# Nanobody mutations against orotidine 5'-phosphate decarboxylase

The target, orotidine 5'-phosphate decarboxylase from an Elusimicrobiota bacterium: MKSRELIVALDLEGEEARGLVRRLGPAVDFYKVPPAATLNDPRLIGWLLARKKRVFLDCKWFDIPTQVRRSVEAAGRLGVTAVTLHAGAGRAVMSAALSARPRPLVWGVTVLTSFGSEDLREVGLRVLPSVQVLRLARLAQRAGLDGLVCSPQEVASLRRAGIRLPLVTPGIQFGGLVGADQKRTATPEKAWGAGANHLVVGRSILEAPDPAQVAREILELGRRGSRKAKG

The starting nanobody: QVQLVESGGGLVQAGGSLRLSCAASGFTFTIILGWWYRQAPGKEREWVAAILGANGDTWYADSVKGRFTISRDNAKNTVYLQMNSLKPEDTAVYYCNVLVRRNNYSLYWYWGQGTQVTVSA

Backbone model:
Amino acid sequence: MKSRELIVALDLEGEEARGLVRRLGPAVDFYKVPPAATLNDPRLIGWLLARKKRVFLDCKWFDIPTQVRRSVEAAGRLGVTAVTLHAGAGRAVMSAALSARPRPLVWGVTVLTSFGSEDLREVGLRVLPSVQVLRLARLAQRAGLDGLVCSPQEVASLRRAGIRLPLVTPGIQFGGLVGADQKRTATPEKAWGAGANHLVVGRSILEAPDPAQVAREILELGRRGSRKAKG
Amino acid sequence: QVQLVESGGGLVQAGGSLRLSCAASGFTFTIILGWWYRQAPGKEREWVAAILGANGDTWYADSVKGRFTISRDNAKNTVYLQMNSLKPEDTAVYYCNVLVRRNNYSLYWYWGQGTQVTVSA
């Protein structure tokens, strides 16, 4: 099982999305689809699957146990590889998700990157975001989730704290920085070196003149680092 | 272990029809997608059609649109290819390919052994 993979965040719909997937060709076999795309473009996931692409459906479900189980079952029947739920929905919800048959991999989300201490306080939590992230990561691991979504900045601290789940990291920067949020990103090398398993890359690929070449370069960086790490 | 068996191939005159079947057997599993591919002598294997198990959505190669129909019977774990208005250029070994989700939640690809279709002029 590979420990380093690229997921392309397909924040596009319709023919624009399909055109990009065709341009990426065999360079990319794993795509993240946002929930809005499933409503606006209901054939997109099936289209990706028919071209033998893996799909990460990133819905970040937060609901009562029976509803999350039903959603996970539907995703499993559809054939997606992975889905997300909020670990903050609690152990009962995570257990219900994992009991779904059939099911994809179930990855947990801890604290949204948009949340600071004030956002947490407004929902009744007097805790720093970093502390809440670790608390939820531990809960997800104890519940038996298949992985966690986290920022690249959180990877090293989660590993030091004993989190062994596969880590899925958005916020990856490659190439130029025009308009990018530099304070909240990491390079592929740093994220993988810190212990990330799946890198989720959006604009650096979507907006590149040659998206397939960028994807191949990122994957090659993962292969080189993996060979050194095994040594 | 999942096994795939294609059947329904044979010799047919141009303009005729054949129906290929691909039956999957084994422990409990769910067919996620079914595909048909074909390979003519001296050529690379080419995609023909796909069907999504969940809702029956289909996709076709341009060379077969309007003439071929892919379908499935989830209760029988079988994928079909109805081939009408056959042409000599449809002559090939036809392969079934399926993506399944087994009861251990893993996704697996399986290929059949192929079935010969020969279309005489």
């Amino acid at each position: 099982m590979k420990s380093r993979e690229l997921i392309v965040a397909l924040d596009l719909e319709g023919e624009e999305a399909r055109g990009l997937v065709r341009r990426l060709g065999p360079a990319v076999d794993f795509y993240k689809v946002p929930p809005a795309a499933t409503l606006n473009d209901p054939r997109l996931i099936g289209w990706l699957l028919a071209r033998k692409k893996r799909v990460f459906l990133d819905c970040k479900w937060f609901d009562i146990p029976t509803q999350v189980r039903r959603s996970v079952e539907a995703a499993g029947r559809l054939g997606v590889t992975a889905v997300t739920l909020h670990a903050g929905a609690g152990r009962a919800v995570m257990s219900a998700a994992l009991s779904a048959r059939p099911r994809p991999l179930v990855w947990g989300v801890t604290v949204l990157t948009s949340f600071g201490s004030e956002d947490l306080r407004e929902v009744g939590l007097r805790v720093l975001p970093s502390v809440q992230v670790l608390r939820l990561a531990r809960l997800a691991q104890r519940a038996g989730l298949d992985g966690l979504v986290c920022s690249p900045q959180e990877v090293a601290s989660l590993r030091r704290a004993g989190i062994r789940l596969p880590l899925v990291t958005p916020g990856i920067q490659f190439g130029g920085l025009v308009g990018a949020d530099q304070k909240r990103t990491a390079t592929p090398e740093k994220a993988w070196g810190a212990g990330a398993n799946h890198l989720v890359v959006g604009r650096s690929i979507l907006e590149a003149p040659d998206p397939a070449q960028v994807a191949r370069e990122i994957l090659e960086l993962g292969r080189r680092g993996s060979r050194k790490a095994k040594g | 272990q999942v096994q795939l068996v294609e059947s329904g191939g044979g010799l047919v005159q141009a303009g005729g029809s054949l129906r290929l079947s691909c039956a999957a057997s084994g422990f409990t599993f769910t067919i996620i997608l079914g595909w048909w591919y074909r390979q003519a002598p001296g050529k690379e294997r080419e995609w023909v059609a796909a069907i999504l198990g969940a809702n029956g959505d289909t996709w076709y190669a341009d060379s077969v649109k309007g003439r071929f129909t892919i379908s499935r019977d989830n209760a029988k774990n079988t994928v079909y290819l109805q081939m009408n208005s056959l042409k000599p250029e449809d002559t090939a070994v036809y392969y079934c390919n399926v993506l399944v989700r087994r009861n251990n939640y893993s996704l697996y690809w399986y290929w059949g052994q192929g079935t010969q279709v020969t279309v005489s002029a």

The site spans the target's helical R43–A50 stretch, nearby K52, and its G76–T81 and R101–L105 segments. Numbering is sequential along each chain. All structures and binding outcomes here come from computer prediction, not experiment. Each variant is compared with the reference, the best design up to that point.

## CDR3 and the target's G79 loop

Q: Binder L107 only grazes target G79, V80 and T81. What does L107R do?

A: It is predicted to bind better and becomes the reference. Arginine hydrogen-bonds to the G79 backbone, which leucine's side chain cannot do. This may outweigh the contacts lost by binder I32 and R101.

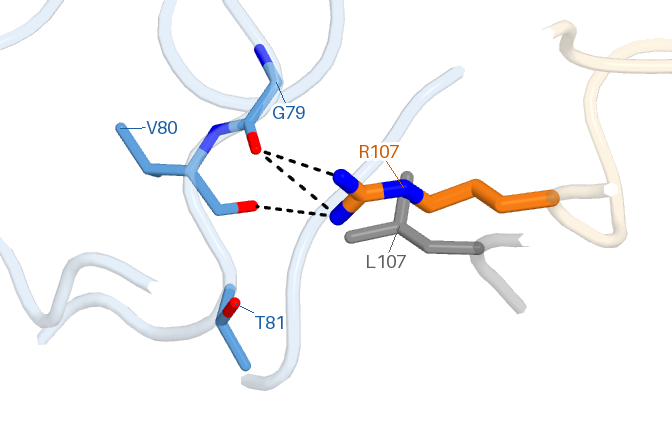
L107R near target G79, V80 and T81, with the old side chain gray, the new one orange and target residues blue. Here and below, any dashes link polar atoms that lie close in one sampled model; the text goes by what most predictions agree on, which may be fewer bonds.

Q: And R107Q, which replaces the arginine bonded to target G79?

A: Predicted affinity decreases, so R107 stays. Glutamine only brushes G79 and V80, and in this setting the shorter side chain seems unable to hold the bond.

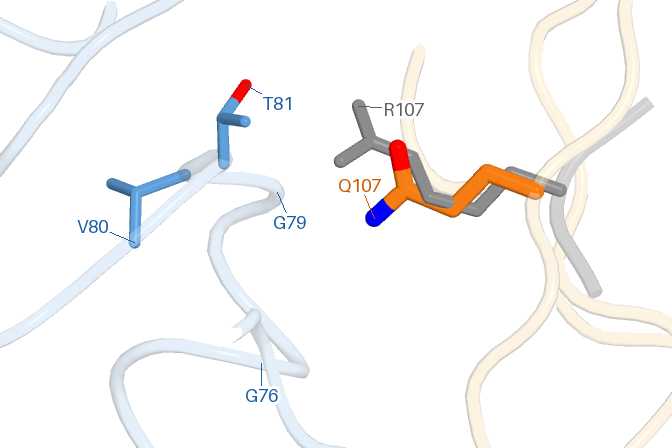
R107Q beside target G76, G79, V80 and T81.

## The target's helix face and K52

Q: Binder L33 rests on target L49 and A50, and binder A54 on target L78. How do L33W and A54D fare together?

A: The variant is predicted to bind far worse, with no reliable pose. Tryptophan may be too bulky, or aspartate unwelcome beside a leucine, but their effects cannot be separated.

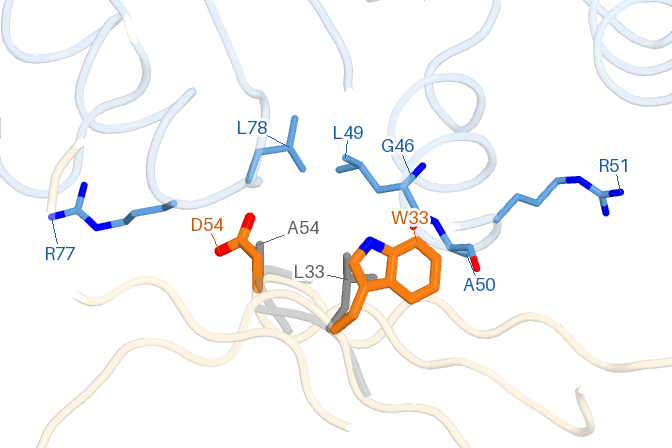
L33W and A54D, laid onto the earlier pose, near target L49, A50 and L78.

Q: What about L33Y alone, at the same contact with target L49 and A50?

A: Predicted affinity again drops sharply, and no dependable pose emerges. A single aromatic substitution is enough, suggesting limited room against the helix.

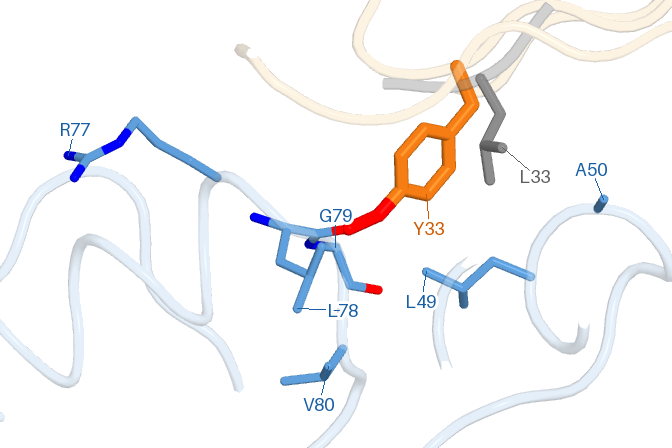
L33Y near target L49, A50 and L78.

Q: What happens when L33I, facing target L49 and A50, is paired with W109E, where tryptophan lies against target K52?

A: Predicted affinity increases, and both mutations are carried forward. I33 keeps leucine's contacts, while E109 forms a salt bridge with K52, although binder Y37 loses its hydrogen bond to that lysine. Charge pairing is a plausible reason, but neither mutation is tested alone.

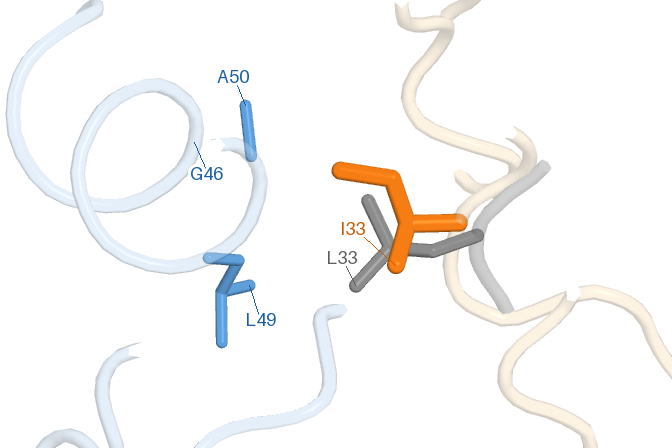
L33I beside target G46, L49 and A50.

## Position 107 and the helix contacts

Q: Binder R107 now hydrogen-bonds to target T81 as well as the G79 backbone. What does R107Q do here?

A: Predicted affinity is about the same, and the reference stands. Glutamine loses the T81 bond but this time keeps the one to G79, which may explain the difference from its earlier outcome.

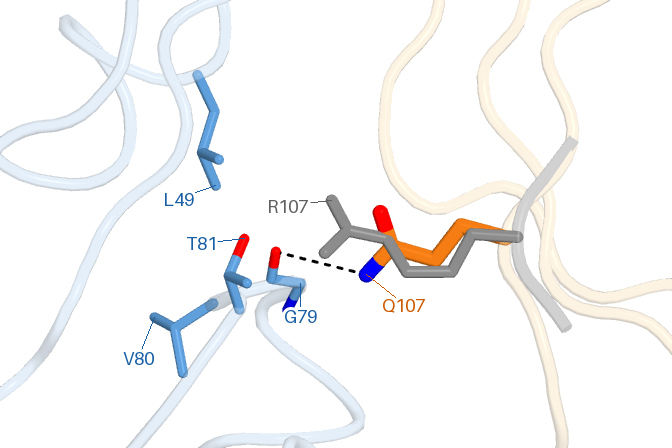
R107Q near target G79, V80 and T81.

Q: The binder's A50 touches the target's A50. What if A50K joins R107S, which replaces the arginine bonded to target G79 and T81?

A: The pair is predicted to bind much worse, and the nanobody cannot be placed with confidence. A long, charged lysine may not fit the close alanine contact, though serine could contribute too.

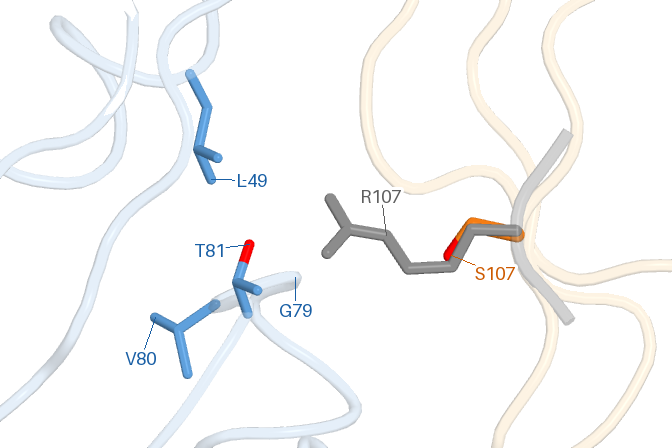
R107S, laid onto the earlier pose, near target G79, V80 and T81.

Q: How about I33V with R107I, changing the residues on target L49 and A50 and on target G79 and T81?

A: Predicted affinity hardly changes, and neither mutation is kept. V33 touches only L49, and I107 has no lasting contact. The bonds from position 107 therefore seem dispensable here, unless valine compensates for them.

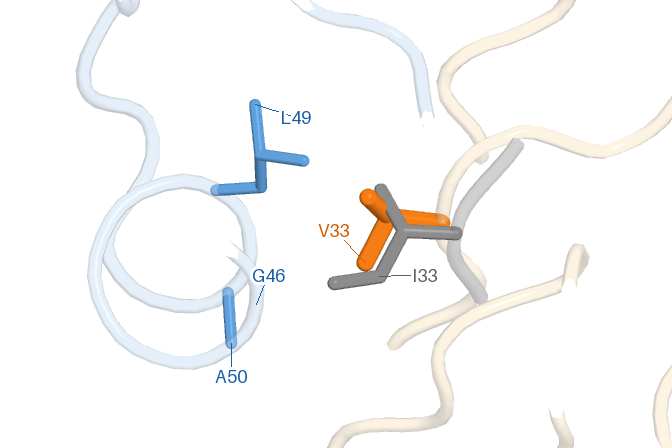
I33V beside target G46, L49 and A50.

Q: What does I33F do to the contact with target L49 and A50?

A: This variant is predicted to bind far worse. Phenylalanine touches both residues and G46 too, so lost contacts are not the explanation. The ring may crowd the helix, in line with the tyrosine result.

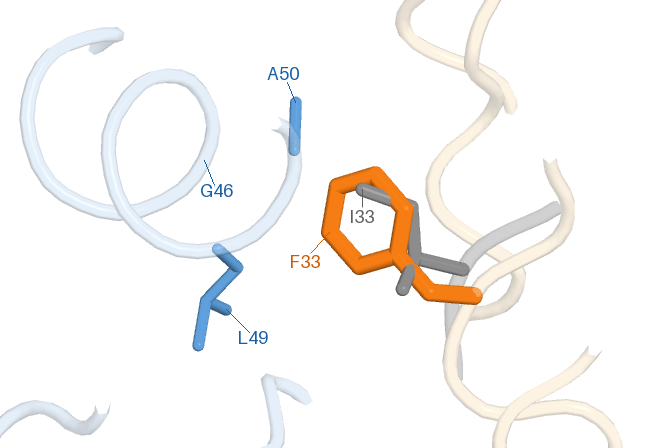
I33F beside target G46, L49 and A50.

Q: Binder I32 skims target L78 and G79, while R107 bonds to target G79 and T81. How do I32F and R107K fare?

A: Predicted affinity falls. F32 lies against R77 and G79, and K107 keeps only the G79 bond, while binder R101 loses its bond to the target's G76 backbone. The ring may disturb that neighbouring contact, but either mutation could be responsible.

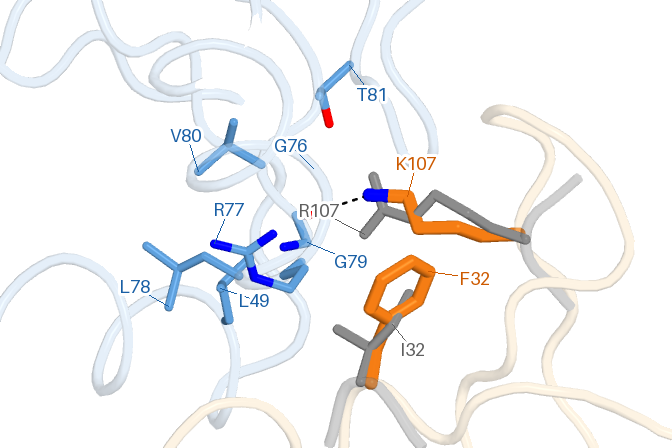
R107K and I32F near target G76, R77, G79 and T81.

## CDR2 along the helices

Q: Binder L52 sits against target L78. What comes of L52Y?

A: It is predicted to bind about as well, so leucine stays. Tyrosine adds contacts with G46 and L49 and a hydrogen bond to the L78 backbone. However, binder A50 loses touch with target A50, and binder W59 with target R43, so gains and losses may cancel.

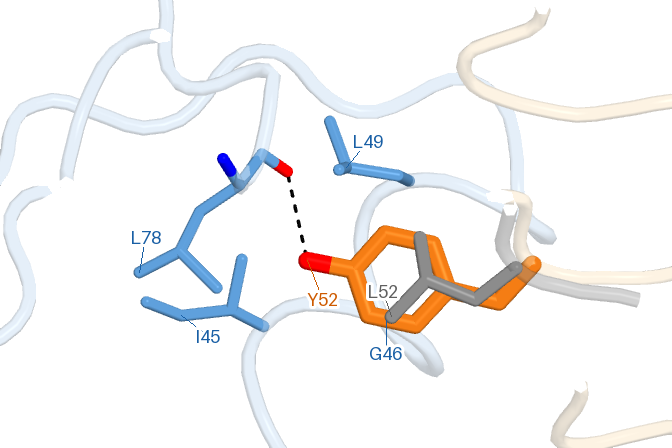
L52Y among target I45, G46, L49 and L78.

Q: Binder W59 covers target R43, G46, W47 and A50. What if W59D accompanies R107Q, at the contact with target G79 and T81?

A: Predicted affinity decreases greatly. D59 forms a salt bridge with target R51, but the broad tryptophan contact disappears, Q107 only grazes G79, and binder I33, W35 and L52 lose contacts. Since R107Q alone makes little difference in this reference, W59D is the likely cause.

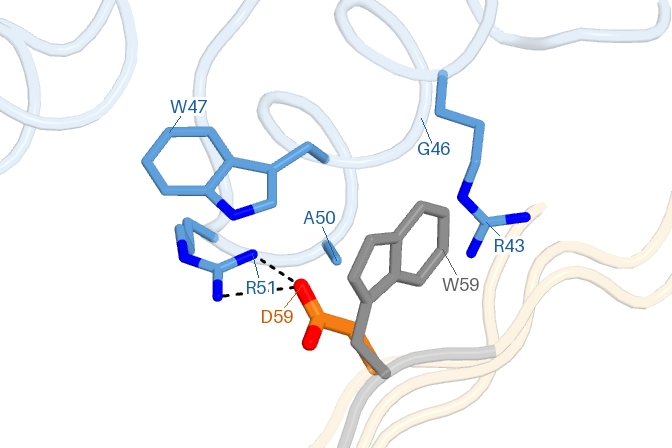
W59D near target R43, G46, W47, A50 and R51.

## CDR3 at the target's K52 and R101–L105

Q: Binder N97 hydrogen-bonds to target K52. What does N97E change?

A: The variant is predicted to bind worse. E97 makes a salt bridge with K52, but binder E109 loses its own. The glutamates probably compete for the lysine and may repel each other.

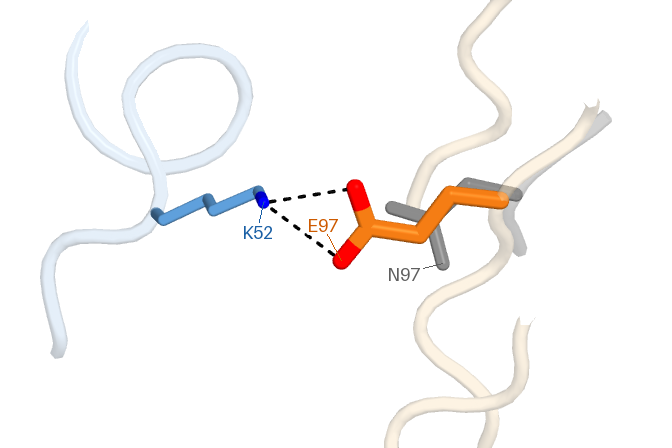
N97E beside target K52.

Q: Binder Y105 makes only slight contact with target R101. What about Y105P?

A: Predicted affinity increases, making this the new reference. Proline nestles against target P104 and L105. Binder R101 gains contact with target G76 and a hydrogen bond to the R103 backbone, and binder N104 meets target P102. Proline's rigid ring may hold CDR3 in a shape that suits this segment.

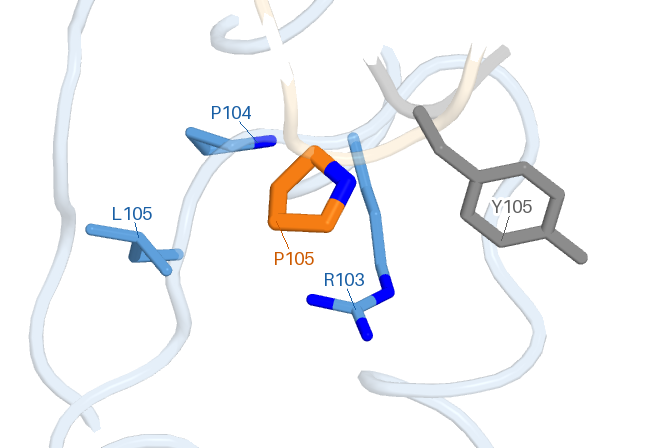
Y105P near target R103, P104 and L105, with the old binder laid onto the new pose.

## The helix face and its neighbours

Q: Binder L52 now touches target G46 and L78, while binder N104 lies along target R101–R103 and bonds to the R103 backbone. How do L52T and N104T fare?

A: Together they are predicted to bind worse. T52 touches target A50 instead, and T104 scarcely reaches R103. Binder I33 and W35 lose target A50, and binder R101 shifts from G76 toward R103 and P104. Both threonines may be too short, though their effects are not separated.

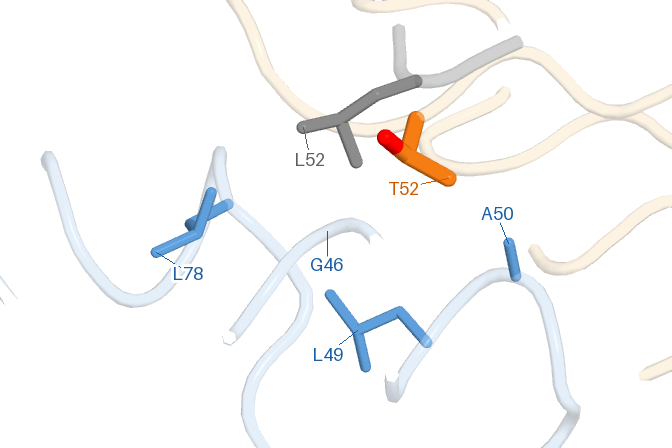
L52T near target G46, L49, A50 and L78.

Q: With P105 in place, what does I33F do at target L49 and A50?

A: Predicted affinity decreases, and I33 stays. Phenylalanine again reaches G46, while binder L52 loses that contact and binder R101 loses target P102. The ring appears to displace its neighbours.

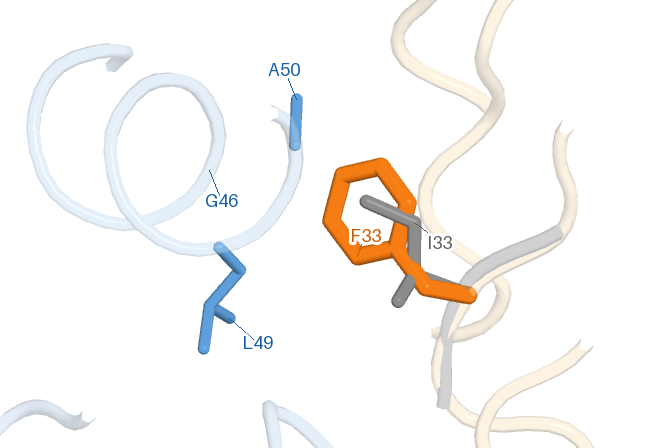
I33F near target G46, L49 and A50.

## What the target wants

The best design carries L33I, Y105P, L107R and W109E. It has a confidently modelled interface and is predicted to bind far better than the starting nanobody.

Its sequence: QVQLVESGGGLVQAGGSLRLSCAASGFTFTIIIGWWYRQAPGKEREWVAAILGANGDTWYADSVKGRFTISRDNAKNTVYLQMNSLKPEDTAVYYCNVLVRRNNPSRYEYWGQGTQVTVSA

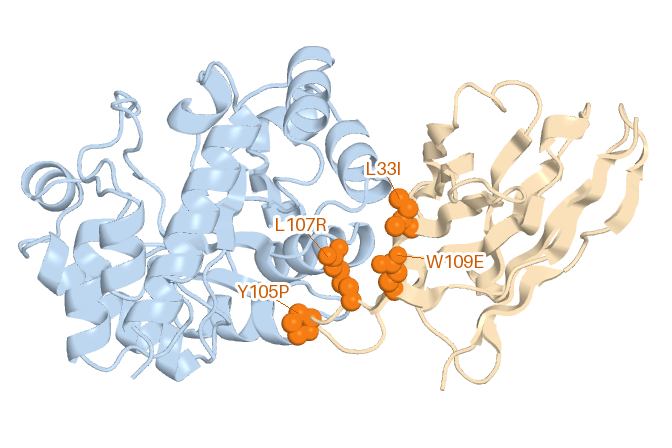
The final complex, with the target pale blue, the binder pale orange and side chains that differ from the start as orange spheres.

Along the target's R43–A50 helix, the predictions favor a compact aliphatic residue at binder position 33 and a broad tryptophan at 59, with leucine or tyrosine at 52. Binder W35 and D57, never varied, also hold this face, through target A50 and R43 respectively.

At target K52, they favor a single acidic partner, binder E109, beside neutral N97. At the target's loops, they favor proline at binder position 105, alongside R101 and N104, which bond to the target's backbone. Arginine suits position 107, although it appears replaceable once I33 and E109 are present.

The predictions argue against aromatic rings at binder position 33, aspartate at 59 and a second glutamate near target K52. Binder mutations A50K, A54D, I32F, L52T and N104T also call for caution, though each appears only in a pair. Throughout, a new contact is worth judging by what its neighbours lose.